# Editing a minibinder against a Spo0E family phosphatase

The target is an aspartyl-phosphate phosphatase of the Spo0E family, from Bacillaceae. None of these binders has been made or assayed, so every structure and outcome is a computed prediction.

Target sequence: MESSQSLILTANQLLSHIEYLRKRLINLGLTYGFDHENTLIASQELDVYILAYQEMNSKLSLQTCS

Starting design: QLLRLRRLRSAKSPSAQVAARLYNAILILNPEVEEEYENMEYEEDDKEIIELLKALGFTPDDFESEEEFRDFVKVIRILKKAIEAQ

The 86-residue binder lays its second helix along a largely helical face of the target. At one end, binder Pro14 touches target Leu40, and binder Ser15 and Val18 meet the target loop bearing Phe34. Midway, binder Arg21 pairs with target Asp47, as does Arg9 from helix 1. Further along, binder Ala25, Ile28 and Leu29 cover a mostly nonpolar patch that includes target Leu15, Ile18, Leu46, Ile50 and Tyr53. Binder Leu56, Phe58 and Ile83 add contacts from outside this helix.

## Mutant 1: V18I and L22P

In binder helix 2, Val18 sits among target Leu25, Phe34, Thr39, Leu40 and Ser43, while Leu22 touches target Leu25, Ile26 and Phe34. The mutant scores far below the starting design, and no reliable pose emerges. Proline probably disrupts the main binding helix, though the larger isoleucine may also contribute.

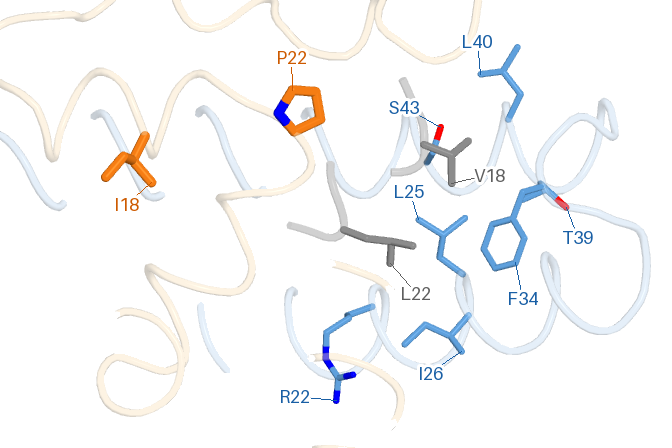
V18I and L22P laid onto the earlier pose, with old side chains gray, new ones orange, and target residues including Leu25, Phe34 and Leu40 blue. These views use one predicted model apiece and draw its polar contacts as dashes; the discussion ignores those that don't recur across predictions.

## Mutant 2: I49V

Binder Ile49, in helix 4, has no lasting contact with the target. The mutant scores about level with the start, which is retained. Valine makes no steady contact either, and the fold seems to tolerate the missing carbon.

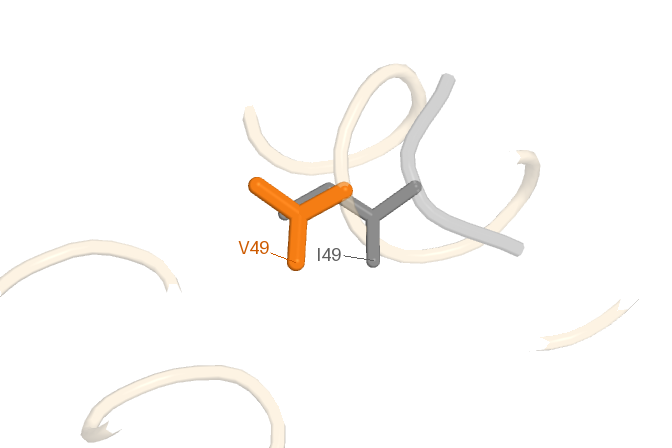
I49V, with no target residue close enough to draw.

## Mutant 3: L22M and F69Y

Binder Leu22 rests against target Leu25, Ile26 and Phe34, whereas Phe69, in helix 5, has no regular target partner. This pair scores far above the start, and both edits are carried forward.

Met22 keeps the same partners, and Tyr69 stays off the interface. Binder Ile83 now reaches target Leu30 and binder Gln86 meets target Ile26, while binder Phe58 leaves target Phe34. Flexible methionine may fit the nonpolar patch better, or tyrosine may shift helix 5, but neither edit can be credited alone.

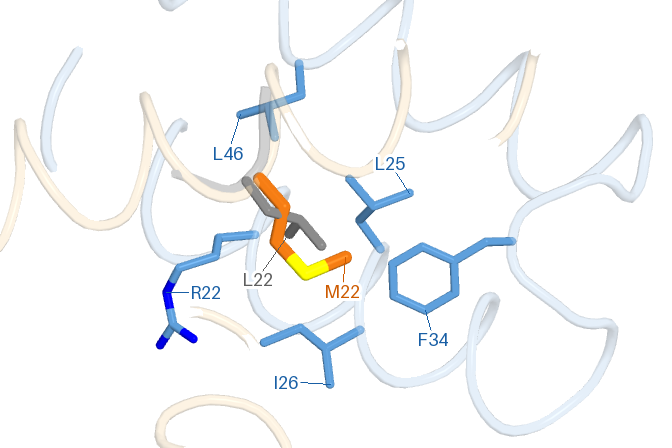
L22M beside target Arg22, Leu25, Ile26, Phe34 and Leu46.

## Mutant 4: I83V

Near the end of binder helix 5, Ile83 touches target Ile26 and Leu30. With valine there, the mutant scores below the best design so far. Val83 reaches only Ile26, and a hydrogen bond from binder Gln86 to target Arg22 disappears. Isoleucine's extra carbon probably helps it span both nonpolar partners.

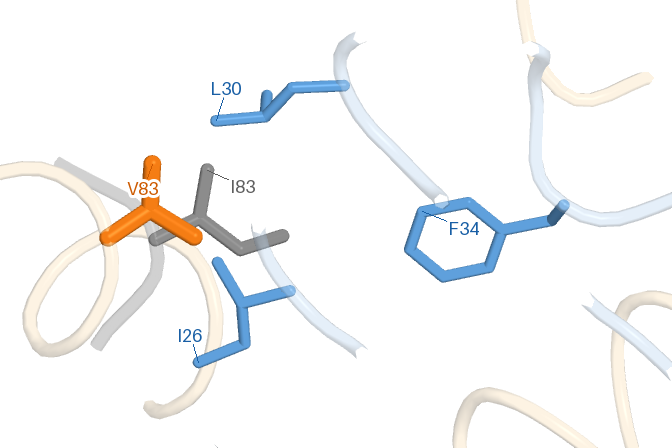
I83V near target Ile26, Leu30 and Phe34.

## Mutant 5: V18Y

Binder Val18 is surrounded by target Leu25, Phe34, Thr39, Leu40 and Ser43. The tyrosine mutant scores far below the best design so far and cannot be placed with confidence. A pocket that suits valine likely lacks room for an aromatic ring.

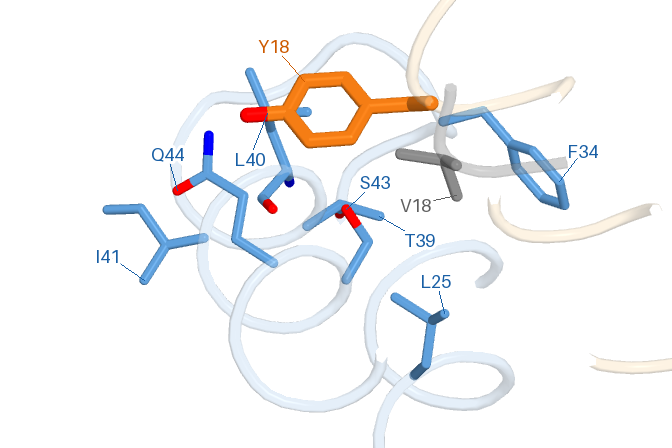
V18Y laid onto the earlier pose, among target residues including Leu25, Thr39, Leu40 and Ser43.

## Mutant 6: A82I and I83K

In binder helix 5, Ala82 makes no steady contact, while Ile83 covers target Ile26 and Leu30. Together the edits score far below the best design so far.

Ile82 finds no partner, Lys83 lies near the likewise positive target Arg22, and binder Gln86 loses its hold on target Arg22 and Ile26. Trading nonpolar packing for repulsion is a plausible cause, although added bulk at position 82 could also matter.

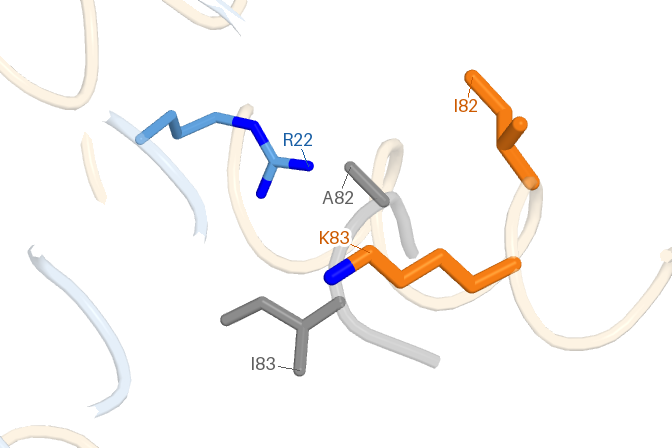
I83K and A82I near target Arg22, with the old binder laid onto the new pose.

## Mutant 7: L29I

Leu29, late in binder helix 2, contacts target Leu15, Ile18 and Glu19. Its isomer scores below the best design so far. Ile29 keeps Ile18 and Glu19 but misses Leu15. Binder Ile26 picks up target Arg22, while binder Gln86 releases target Arg22 and Ile26. Branching nearer the backbone probably costs position 29 some reach.

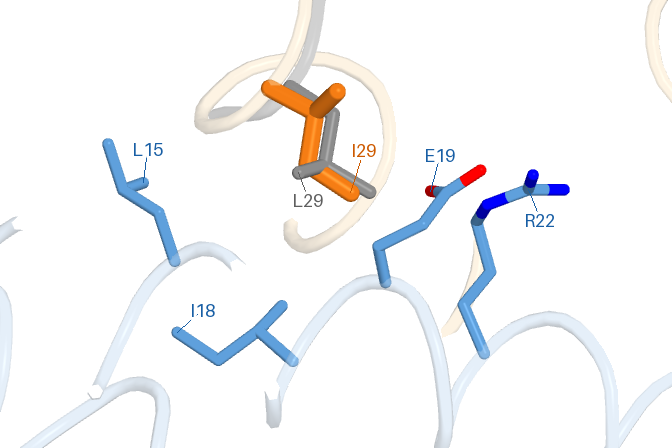
L29I facing target Leu15, Ile18, Glu19 and Arg22.

## Mutant 8: L29S and L56E

Binder Leu29 lies against target Leu15, Ile18 and Glu19, and Leu56, in binder helix 4, against target Phe34. The result scores far below the best design so far. Neither new residue holds a target contact, although binder Ile28 gains target Leu15. Small, polar serine and charged glutamate both seem poor substitutes for hydrophobic packing, and their effects cannot be separated here.

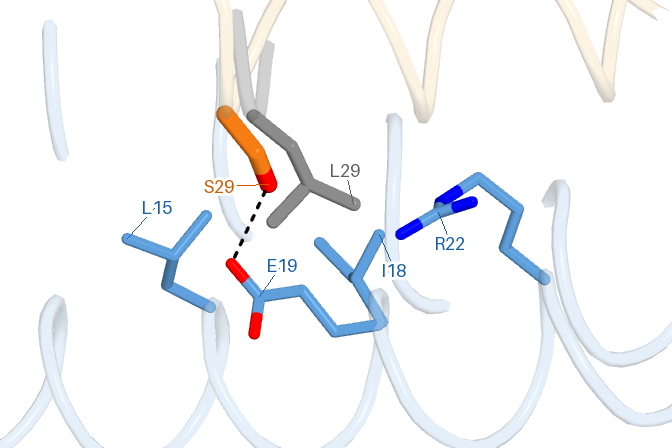
L29S with target Leu15, Ile18, Glu19 and Arg22.

## Mutant 9: L53K

Leu53, in binder helix 4, does not steadily touch the target. Lysine scores on a par with the best design so far and is not kept. It also stays off the interface, which may be why its charge is tolerated.

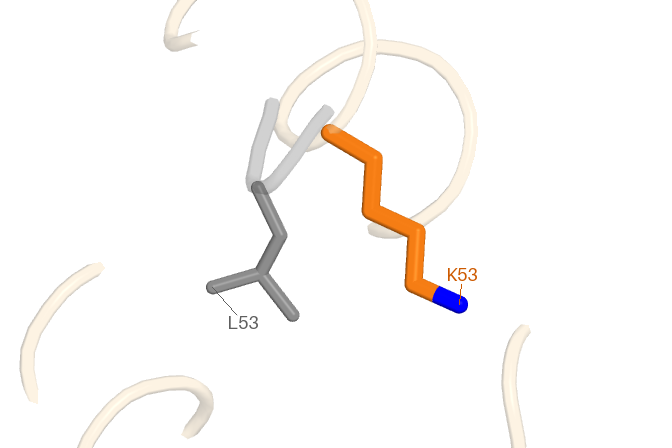
L53K, with no target residue within drawing range.

## Mutant 10: E64D and E68D

Binder Glu64, in a loop, and Glu68, in helix 5, both lack stable target contacts. Shortening them gives a mutant that scores below the best design so far. Neither aspartate engages the target. The bond from binder Gln86 to target Arg22 is lost, but the contacts offer no clear explanation.

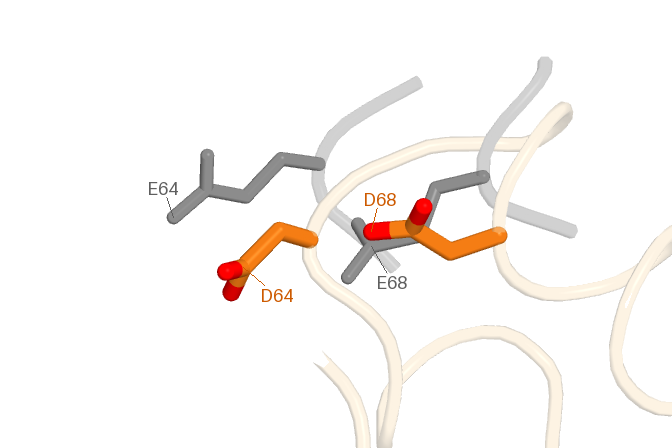
E64D and E68D, with no target residue near enough to show.

## Mutant 11: R21K and L29I

Binder Arg21 forms a salt bridge with target Asp47, hydrogen-bonds to target Ser43 and lies along target Gln44. Binder Leu29 meets target Leu15, Ile18 and Glu19. The mutant scores far below the best design so far, with no dependable pose.

Because L29I alone costs less, R21K probably adds to the damage. Lysine keeps the charge but lacks the broad guanidinium group that can engage several polar partners at once.

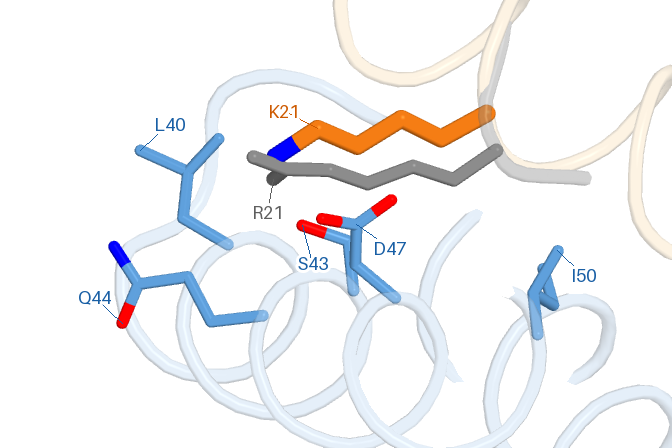
R21K opposite target Leu40, Ser43, Gln44, Asp47 and Ile50.

## Mutant 12: L56F

From binder helix 4, Leu56 touches Phe34 in the target loop. Phenylalanine scores far above the best design so far, and the edit joins L22M and F69Y.

Phe56 has the same partner, and a broader, aromatic surface against that ring likely explains the gain. Binder Val18 loses target Phe34 and binder Gln86 loses its bond to target Arg22, so neither contact appears essential.

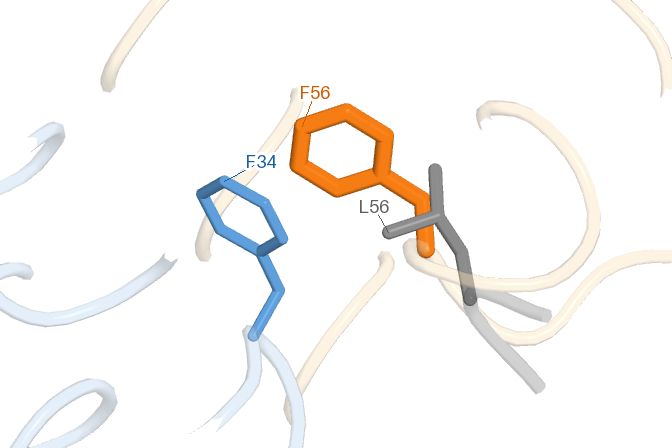
L56F next to target Phe34.

## Mutant 13: N24L

Asn24, in binder helix 2, leans on target Ile50. The mutant scores about the same as the best design so far and is set aside. Leu24 also touches only Ile50, so a more hydrophobic side chain apparently adds little.

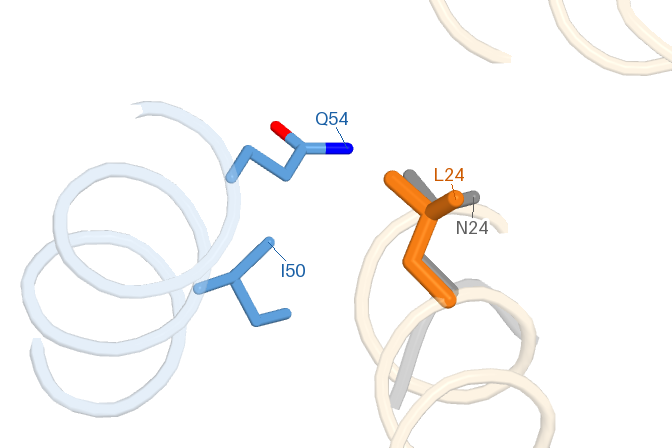
N24L beside target Ile50 and Gln54.

## Mutant 14: Q17R

Gln17, in binder helix 2, just grazes target Leu40. Arginine scores level with the best design so far and is not adopted. It forms no lasting contact, suggesting a peripheral position.

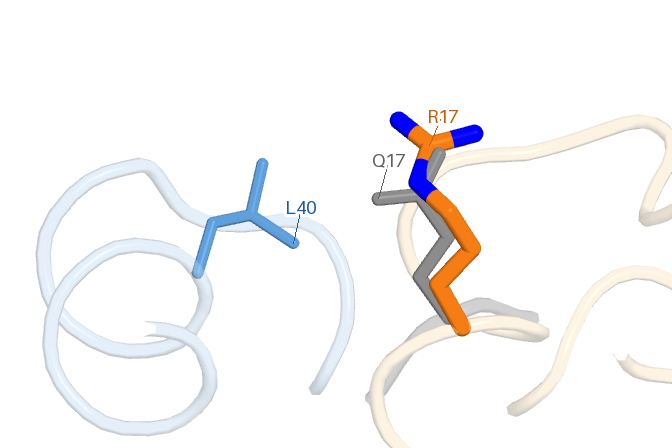
Q17R near target Leu40.

## Mutant 15: S15A and M22L

Binder Ser15 meets target Phe34 and Asp35, and binder Met22 covers target Leu25, Ile26 and Phe34. The pair scores about even with the best design so far, which stays unchanged.

Both replacements keep those contacts. Leucine may therefore serve as well as methionine, which would point to F69Y in mutant 3. However, S15A could mask a loss, and Phe56 is now present.

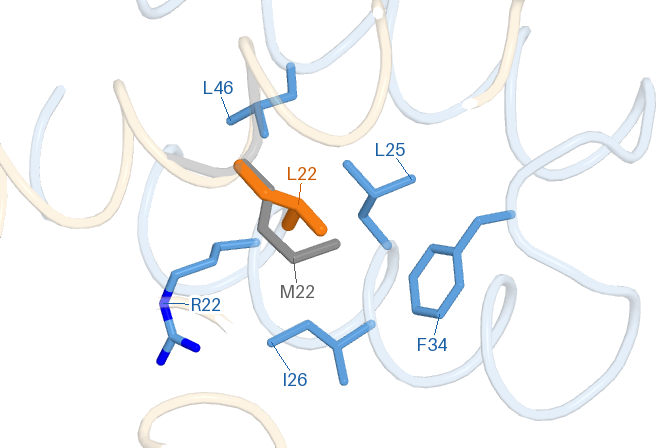
M22L among target Arg22, Leu25, Ile26, Phe34 and Leu46.

## Mutant 16: F58V and R70K

Binder Phe58, in a loop, no longer has a steady target contact, and Arg70, in helix 5, has none either. This mutant scores far below the best design so far. Neither replacement engages the target, so the contacts do not explain the drop. Losing the ring might loosen the binder's own packing near Phe56.

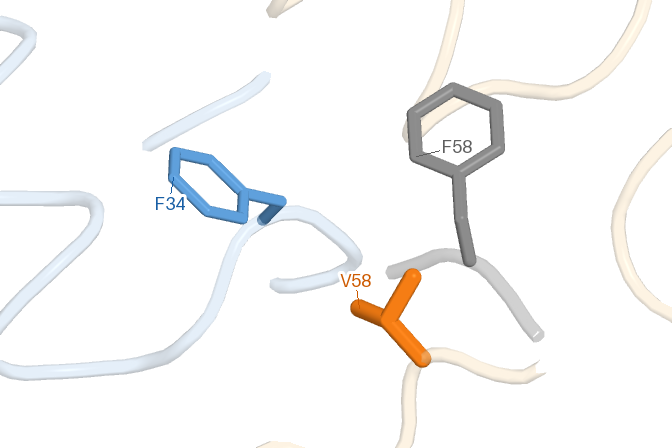
F58V near target Phe34, with the old binder laid onto the new pose.

## Mutant 17: A16V and V33A

Binder Ala16, in helix 2, and Val33, in helix 3, have no consistent target partners. The double edit scores far below the best design so far. Both positions remain out of contact, and binder Val18 regains target Phe34. The interface gives no evident reason, though disturbed packing within the binder is possible.

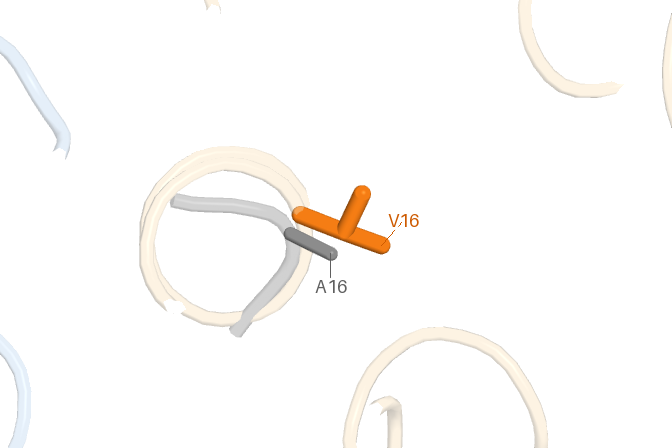
A16V, with no target residue close enough to appear.

## The final design

The best design overall is mutant 12, which carries L22M, L56F and F69Y. It scores far above the start, and its interface is predicted with confidence.

Final sequence: QLLRLRRLRSAKSPSAQVAARMYNAILILNPEVEEEYENMEYEEDDKEIIELLKAFGFTPDDFESEEEYRDFVKVIRILKKAIEAQ

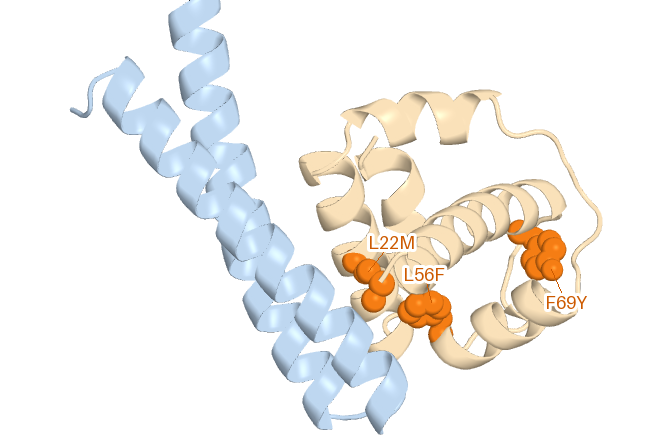
The whole final complex, with the target pale blue, the binder pale orange and the side chains that differ from the start as orange spheres.

## What this target wants from a binder

The predictions favor a largely nonpolar binding helix with arginine at position 21 to engage target Ser43 and Asp47. On that helix, they favor compact valine at 18, methionine or leucine at 22, and leucine at 29 to reach target Leu15. Beside it, phenylalanine at binder position 56 suits target Phe34, and isoleucine at 83 spans target Ile26 and Leu30. In the final model, binder Gln86 adds hydrogen bonds to target Asn27 and the backbone of target Lys23.

Predicted binding suffers with a bulky ring at binder position 18 or less reach at 29 and 83. It also falls in double mutants that put proline in helix 2, lysine at 21, or polar and charged groups on the nonpolar contacts. Binder positions 17, 24, 49 and 53 tolerate the edits tried, but other pairs of edits away from the interface score poorly, so the predictions also favor preserving residues that may support the fold.